# Editing a nanobody against an S1 RNA-binding domain

The surface this nanobody covers is a patch of β-strands, with adjoining loops and a little helix, on an S1 RNA-binding domain-containing protein from Coprobacillaceae. It mixes aromatic and aliphatic side chains with polar and charged ones. All structures and binding effects described here are computed, and none has been measured.

Target sequence: MEHRVKVGDIIDVTITGIQPYGAFASLPDHSSGLIHISEISDKFVRSVESFVHVGESIRVKVIDIDEVTHQAKLSLKAMHSAKESTKRA

Starting nanobody: QVQLQESGGGLVQAGGSLRLSCAGSGRLSRSYVVAWFRQAPGKEREFVSSITGAWGDTVYRDSVKGRFTIARDNAANAVYLQMNSLKPEDTAVYYCAAFNMPTGEEYWGQGTQVTVSS

A model of the two together, with the target as the first chain:
């Protein structure tokens, strides 16, 4: 249960807050992270709240972890690129 | 707990520059996102710019992009907003806010007035 999240992991996170610059998330290992607005979509993002809502569980990729605070930098757009390329059968 | 104090506001002519400072009484650790908001009379408070603690990622409101620069100085326990090429529409009370990533707690300063005359 207490396995640490690592860079490169694809995980489900819970959105805990939304701000103009991004969305805060709680990770499965109980650490915290931010989905920065630049990581929401490859296309222009007018607002964070158009893409995510507080309490929502969403799948993201961990793209960095700060060694000092153990907080995660999260990417939603990395999941959309993967889904788009595979085209579901 | 963090208390924030803005400084550097004032009266400036259009085209001029000001540098706002946001100093914390408690440590503004790498876990805080620091942001500037502004509110003009009769308008809603609006986001201006932000900087993350750990990664230094920045966001700017479109209308200030290329004119304003946010910077973080951990040694001084402060965040700065350099405002260049100021326009009358930049006139507002500017607020510094700190957002604690682990808890979602918000701390707000009292605001500093920026007035840009034509």
């Amino acid at each position: 249960m207490e396995h640490r999240v690592k860079v490169g992991d694809i995980i489900d996170v819970t959105i805990t807050g939304i701000q103009p610059y991004g969305a805060f998330a709680s990770l499965p290992d109980h650490s915290s992270g931010l989905i920065h607005i630049s990581e929401i979509s490859d296309k222009f993002v007018r607002s964070v709240e158009s893409f995510v809502h507080v309490g929502e569980s969403i799948r993201v990729k961990v793209i960095d972890i700060d060694e000092v605070t153990h907080q995660a930098k999260l990417s939603l757009k990395a999941m959309h690129s993967a889904k788009e390329s595979t085209k579901r059968a | 707990q963090v208390q924030l104090q803005e400084s550097g506001g004032g009266l400036v002519q259009a085209g001029g520059s000001l540098r706002l400072s946001c100093a914390g009484s408690g440590r503004l650790s790498r876990s805080y996102v620091v942001a500037w908001f502004r509110q003009a009379p009769g308008k809603e408070r609006e986001f201006v710019s932000s900087i993350t603690g750990a990664w230094g990622d920045t966001v700017y409101r479109d209308s200030v992009k290329g004119r304003f620069t946010i910077a973080r100085d951990n040694a001084a326990n402060a965040v700065y907003l350099q405002m260049n090429s100021l326009k009358p529409e930049d006139t507002a009370v500017y607020y510094c806010a700190a957002f604690n990533m682990p808890t979602g707690e918000e701390y707000w300063g009292q605001g500093t007035q920026v007035t840009v005359s034509s």

Numbering runs sequentially along each chain rather than following an antibody scheme. Each step edits the template, meaning the best design so far, and is compared with it.

## Step 1. Positions 50 and 106

With aspartate in place of Ser50 in CDR2 and phenylalanine in place of Glu106 in CDR3, the target is predicted to be bound far more weakly than by the template. Ser50 rests against the target's Tyr21, and Glu106 hydrogen-bonds to the target's Gln19. The variant has no reliable pose to inspect. Burying a carboxylate beside an aromatic ring could be costly, but the two edits cannot be separated.

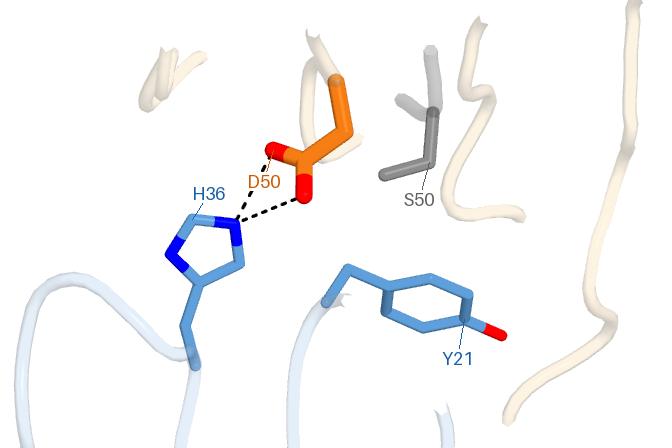
Aspartate in place of Ser50 near Tyr21 and His36, with the old side chain gray, the new one orange and target residues blue. Here and below, any dashes link polar atoms that lie close in one sampled model; a bond that most other predictions lack is treated as absent in the text.

## Step 2. Position 55

With isoleucine in place of Trp55 in CDR2, computed affinity falls far below the template's. The tryptophan hydrogen-bonds to the target's Asp64 and lies across Asp66, Gln71, Ala72 and Lys73. Isoleucine leaves the model without a convincing complex, probably because it offers neither the broad face nor the ring NH of an indole.

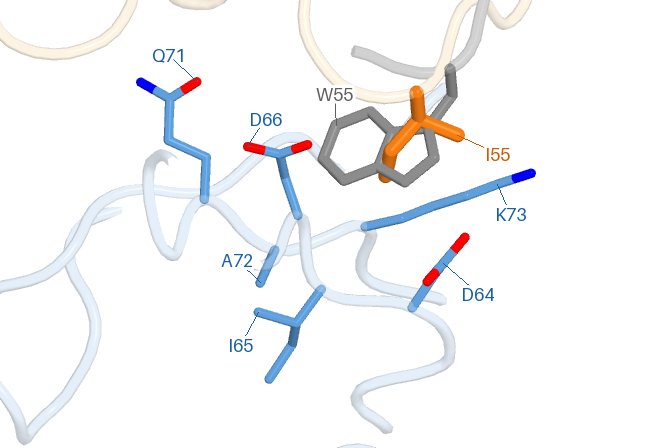
Isoleucine in place of Trp55, with target residues Asp64, Asp66, Gln71 and Lys73.

## Step 3. Positions 50 and 101

The binder bearing alanine in place of Ser50 and glutamine in place of Met101 in CDR3 is predicted to underperform the template. Alanine keeps the contact with the target's Tyr21. Methionine reaches the target's Phe24, Gly33, Leu34 and Gln71, whereas glutamine lets go of Gly33 and Leu34. I suspect the amide suits this largely nonpolar spot poorly, though alanine may contribute. Extra packing by the binder's Trp55 does not make up the difference.

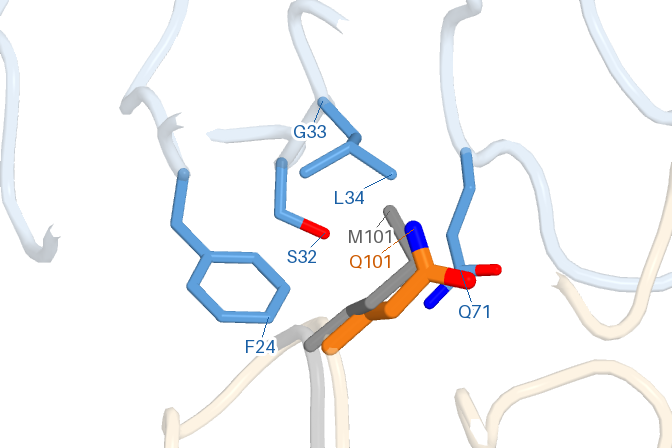
Glutamine in place of Met101, with target residues Phe24, Gly33, Leu34 and Gln71.

## Step 4. Position 102

In silico, aspartate in place of Pro102 in CDR3 should raise affinity. Proline simply leans on the target's Gln71, while aspartate hydrogen-bonds to both Gln71 and Ser32. Giving that amide and hydroxyl an acceptor is the likely benefit. The binder's Arg30 and Trp55 also pick up packing against the target's Thr69 and Asp64, respectively. This variant becomes the template.

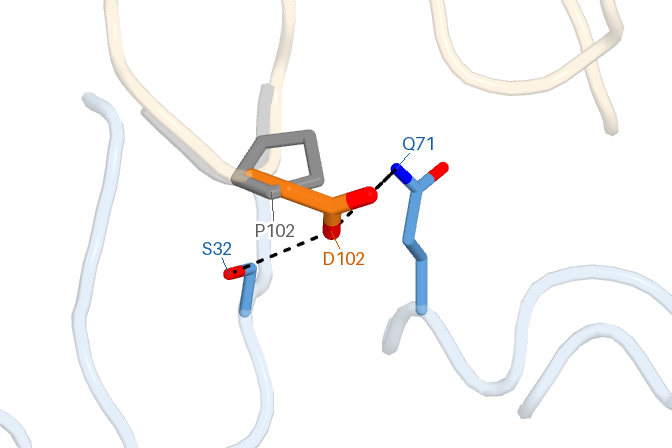
Aspartate in place of Pro102, with target residues Ser32 and Gln71.

## Step 5. Positions 30 and 102

With serine in place of Arg30 in CDR1 and proline in place of Asp102, the target should be bound less well than by the template. Arginine forms a salt bridge with the target's Asp66 and touches Val68 and Thr69; serine manages only a hydrogen bond to Asp66. Proline gives up the hydrogen bonds gained in step 4, so the serine's own cost is unclear.

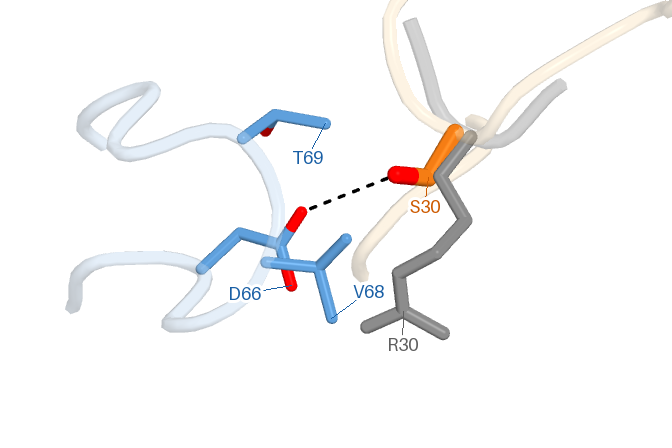
Serine in place of Arg30, with target residues Asp66, Val68 and Thr69.

## Step 6. Positions 30 and 33

With serine in place of Arg30 and isoleucine in place of Val33, both in CDR1, predicted affinity declines relative to the template. This time the serine only grazes the target, and the salt bridge is again gone. Isoleucine extends valine's contact with the target's Tyr21 to Phe24 and Leu34, but the binder's Phe99 loses Phe24. The longer side chain may be displacing a neighbour, though either edit could be responsible.

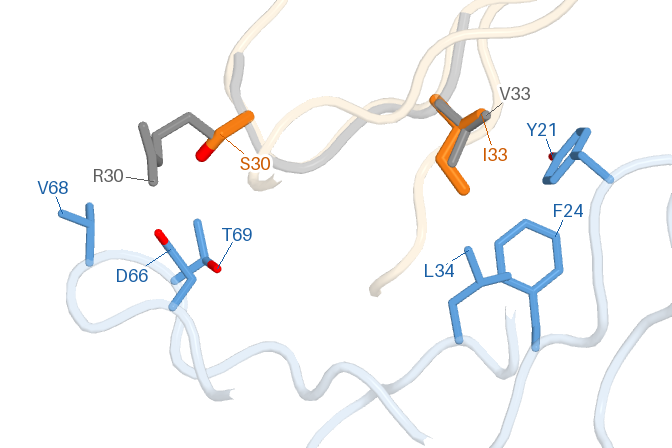
Serine in place of Arg30 and isoleucine in place of Val33, with target residues including Tyr21, Phe24, Leu34 and Asp66.

## Step 7. Positions 99 and 106

The binder bearing tyrosine in place of Phe99 and leucine in place of Glu106, both in CDR3, outperforms the template in the prediction. The contacts do not explain why. Phenylalanine meets the target's Gln19, Tyr21 and Phe24, while tyrosine holds only Phe24, and leucine forfeits the hydrogen bond to Gln19. The binder's Val33 gains Phe24, but its Arg30 slips off Thr69 and its Asp102 off Ser32. Both edits are carried forward.

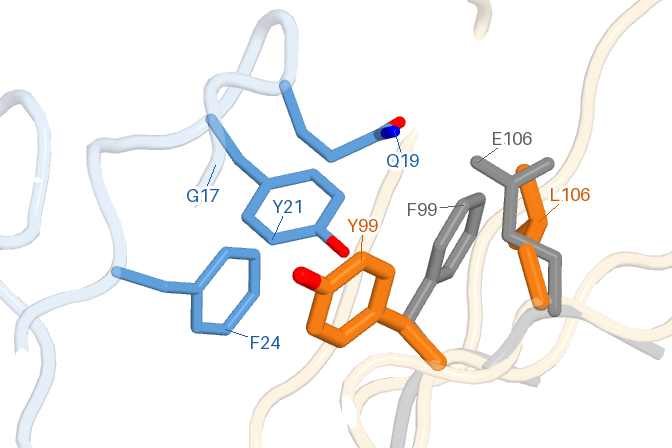
Tyrosine in place of Phe99 and leucine in place of Glu106, with target residues Gln19, Tyr21 and Phe24.

## Step 8. Positions 35 and 50

In silico, valine in place of Ala35 in CDR1 together with proline in place of Ser50 should lower affinity sharply. Both new residues press on the target's Tyr21, which alanine only brushed. The binder's Ser31 and Met101 gain contacts, but its framework residues Phe37 and Phe47 lose the target's Pro20 and Tyr21, respectively. Added bulk may push that loop off the framework, and proline could also distort the binder's strand.

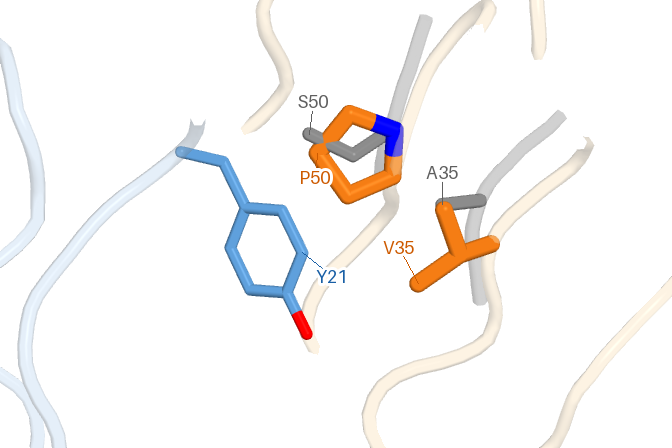
Valine in place of Ala35 and proline in place of Ser50, with the target's Tyr21.

## Step 9. Positions 54 and 100

With histidine in place of Ala54 in CDR2 and histidine in place of Asn100 in CDR3, the target is expected to be bound better than by the template. Position 54 lies against the target's Asp66 before and after, and neither residue at 100 makes a lasting target contact. The gains are nearby: the binder's Ser31 hydrogen-bonds to Gln71, Arg30 regains Thr69, and Trp55 reaches Ile65. The effect may therefore be indirect, through loop positioning. Both histidines join the template.

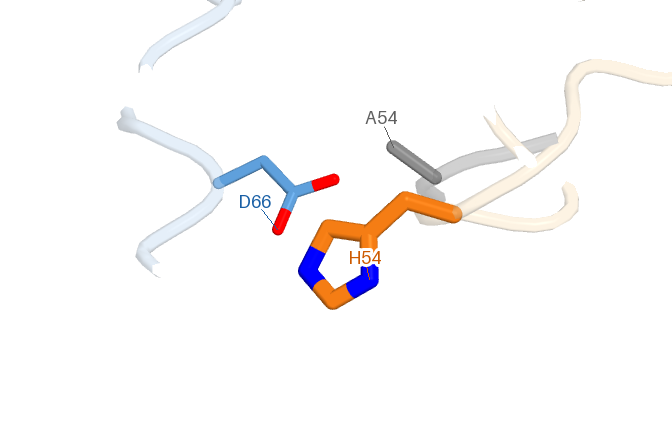
Histidine in place of Ala54, with the target's Asp66.

## Step 10. Positions 54 and 102

With alanine in place of His54 and serine in place of Asp102, modelled affinity drops below the template's. Serine still hydrogen-bonds to the target's Gln71 but misses Ser32, which aspartate reaches in this template. Alanine stays against Asp66, yet the Ser31 hydrogen bond and the Trp55 contact with Ile65 disappear. That fits a supporting role for His54, without isolating it.

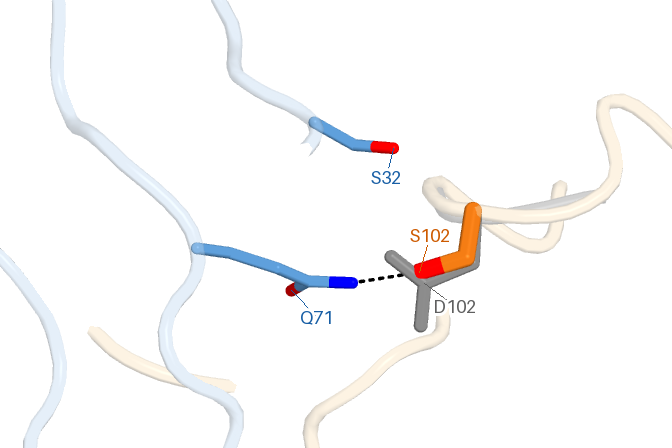
Serine in place of Asp102, with target residues Ser32 and Gln71.

## Step 11. Positions 55 and 101

The binder bearing asparagine in place of Trp55 and lysine in place of Met101 is predicted to fall far short of the template, and no dependable pose emerges. Asparagine can donate a hydrogen bond but cannot match the indole's reach from the target's Asp64 to Lys73. Lysine would bring a charge to methionine's spot beside Phe24 and Leu34. Either could plausibly disrupt the interface.

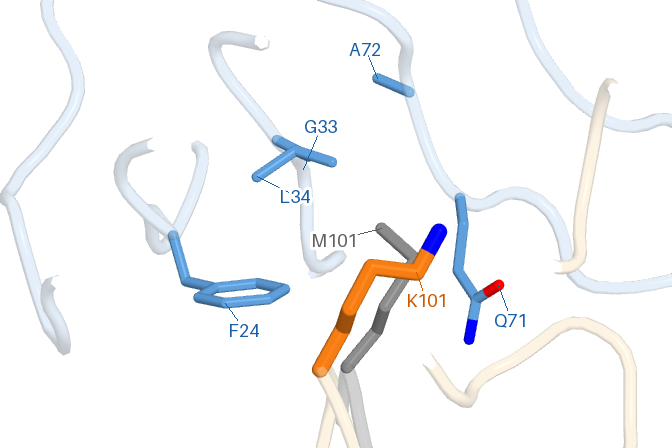
Lysine in place of Met101, laid onto the earlier design's pose, with target residues Phe24, Gly33, Leu34 and Gln71.

## Step 12. Position 33

In silico, tyrosine in place of Val33 should weaken binding greatly. Tyrosine keeps valine's contacts with the target's Tyr21 and Phe24 and adds Leu34. However, the binder's Phe47 loses Tyr21, and its Met101 trades a backbone hydrogen bond to Ser32 for simple packing. As with isoleucine here, the larger residue seems to reach further at its neighbours' expense.

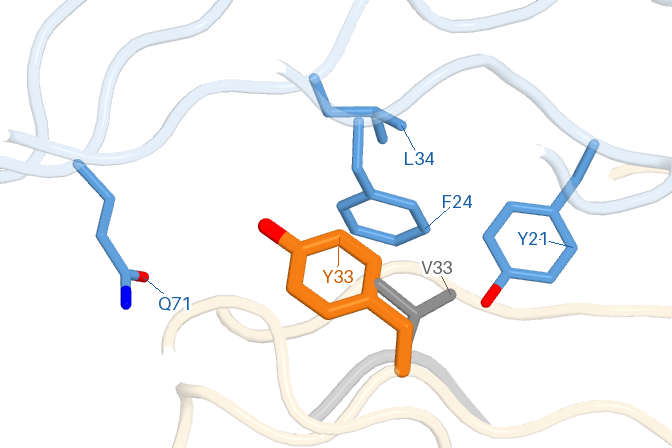
Tyrosine in place of Val33, with target residues Tyr21, Phe24, Leu34 and Gln71.

## Step 13. Position 31

With alanine in place of Ser31 in CDR1, the target is predicted to be held much more weakly than by the template. Removing the hydroxyl removes the hydrogen bond to the target's Gln71, and alanine finds no stable partner. The binder also loses its Arg30 salt bridge to Asp66, its Ala35 contact with Tyr21 and its Tyr99 contact with Gln19. The serine probably helps hold CDR1 in register.

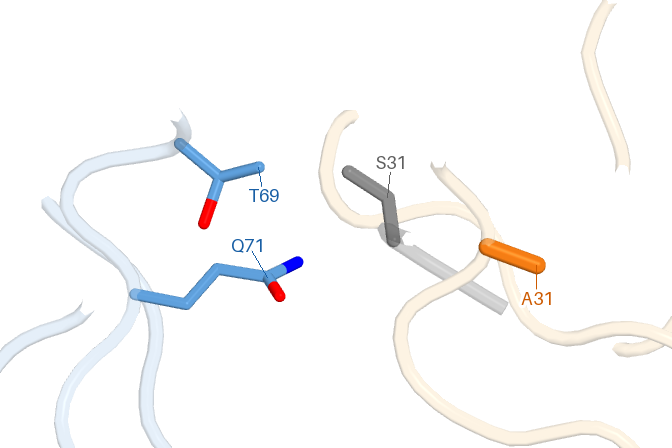
Alanine in place of Ser31, with target residues Thr69 and Gln71.

## Step 14. Positions 35 and 59

With leucine in place of Ala35 and methionine in place of Val59 in CDR2, computed affinity declines steeply from the template's. Both original residues touch the target's Tyr21, and the valine also meets His36 and Ile37. The model cannot place the variant with confidence. Crowding around Tyr21 is a reasonable guess, since both replacements are larger.

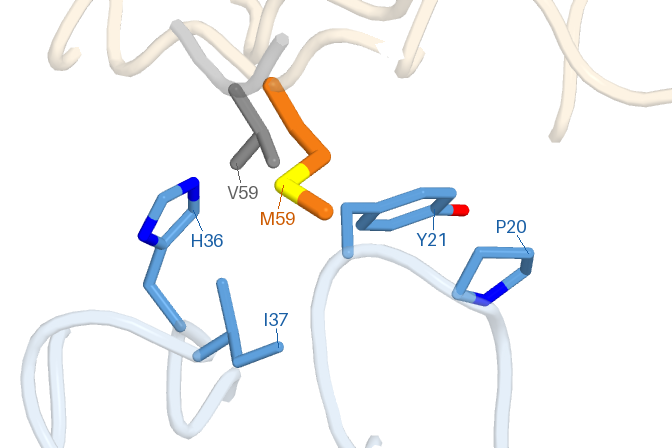
Methionine in place of Val59, with target residues Pro20, Tyr21, His36 and Ile37.

## Step 15. Positions 59 and 99

The binder bearing histidine in place of Val59 and phenylalanine in place of Tyr99 is predicted to underperform the template by a wide margin. Histidine keeps the target's Tyr21 and Ile37 but loses His36. Phenylalanine keeps Phe24 but loses Gln19, which tyrosine touches in this template. These changes look modest for so large a drop, and this pair alone cannot assign the cause.

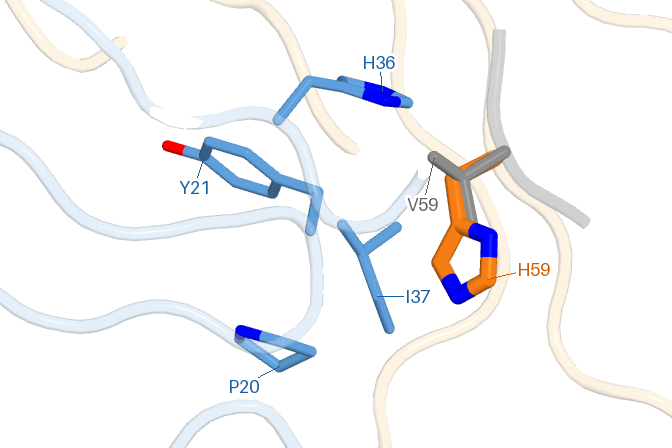
Histidine in place of Val59, with target residues Pro20, Tyr21, His36 and Ile37.

## Step 16. Positions 30 and 59

In silico, methionine in place of Arg30 with histidine in place of Val59 should leave affinity about the same. Methionine abandons the salt bridge and only skims the target's Gln71, histidine again loses His36, and the binder's Trp55 loses Asp66. Meanwhile the binder's His54 gains hydrogen bonds to Thr69 and Gln71, which may compensate. Since His59 is tolerated here, suspicion for step 15 shifts toward the loss of Tyr99. The template stays unchanged.

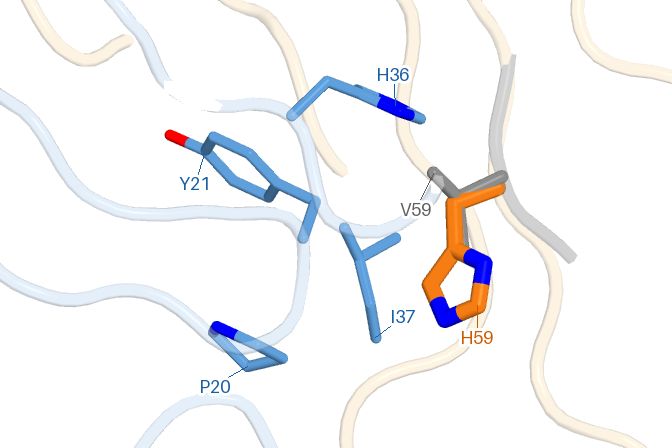
Histidine in place of Val59, with target residues Pro20, Tyr21, His36 and Ile37.

## Step 17. Position 35

With leucine in place of Ala35 as the only edit, the target should be bound far less well than by the template. Alanine fits against the target's Tyr21, whereas leucine yields no trustworthy pose, suggesting there is little room beyond a methyl group. This edit is enough to account for step 14, leaving the effect of methionine at 59 unknown.

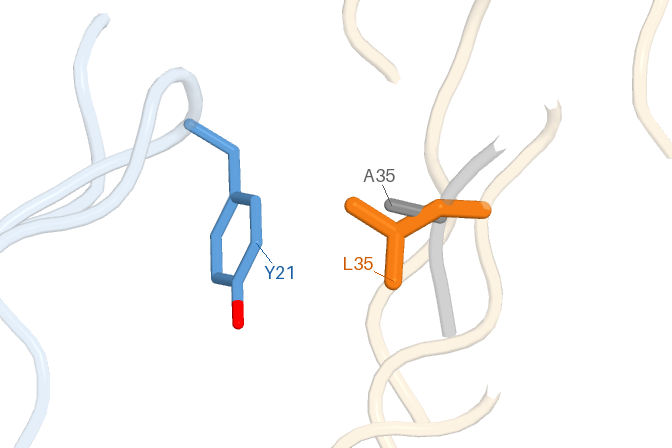
Leucine in place of Ala35, with the target's Tyr21.

## The final design

The best design is the one from step 9, carrying His54, Tyr99, His100, Asp102 and Leu106. Its modelled interface is confident, and it is predicted to bind far better than the starting nanobody.

Final sequence: QVQLQESGGGLVQAGGSLRLSCAGSGRLSRSYVVAWFRQAPGKEREFVSSITGHWGDTVYRDSVKGRFTIARDNAANAVYLQMNSLKPEDTAVYYCAAYHMDTGELYWGQGTQVTVSS

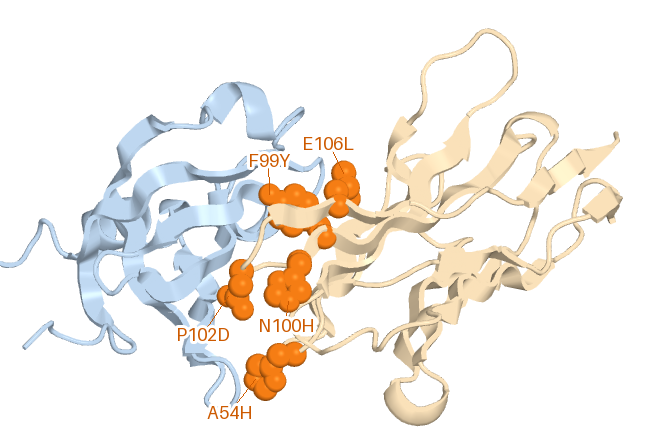
The whole final complex, with the target pale blue, the binder pale orange and side chains that differ from the start as orange spheres.

## What this target wants

Around the target's Pro20 and Tyr21, the predictions favor compact side chains at binder positions 33, 35 and 50, beside the framework's Phe37 and Phe47. Valine, alanine and serine serve there, and every variant that enlarges one of them fares worse. Position 59 takes valine and, in one pairing, histidine.

On the strands, they favor tryptophan at 55, spanning the target's Asp64 to Lys73, and nonpolar methionine at 101 against Phe24 and Leu34. Tyrosine looks preferable at 99, although it is never tested alone. The binder's Asp57 pairs with Lys73 and is never edited.

The target's Gln71 and Ser32 call for hydrogen-bonding partners: serine at binder position 31 for Gln71, and aspartate at 102 for both. Near Asp66, the predictions support His54, more tentatively, and Arg30, whose salt bridge appears replaceable in at least one setting.

The models argue against crowding the target's Tyr21, shrinking the binder's Trp55, removing its Ser31 hydroxyl and, less certainly, putting a polar or charged side chain at 101. An edit that adds contacts of its own still needs checking for what it costs its neighbours.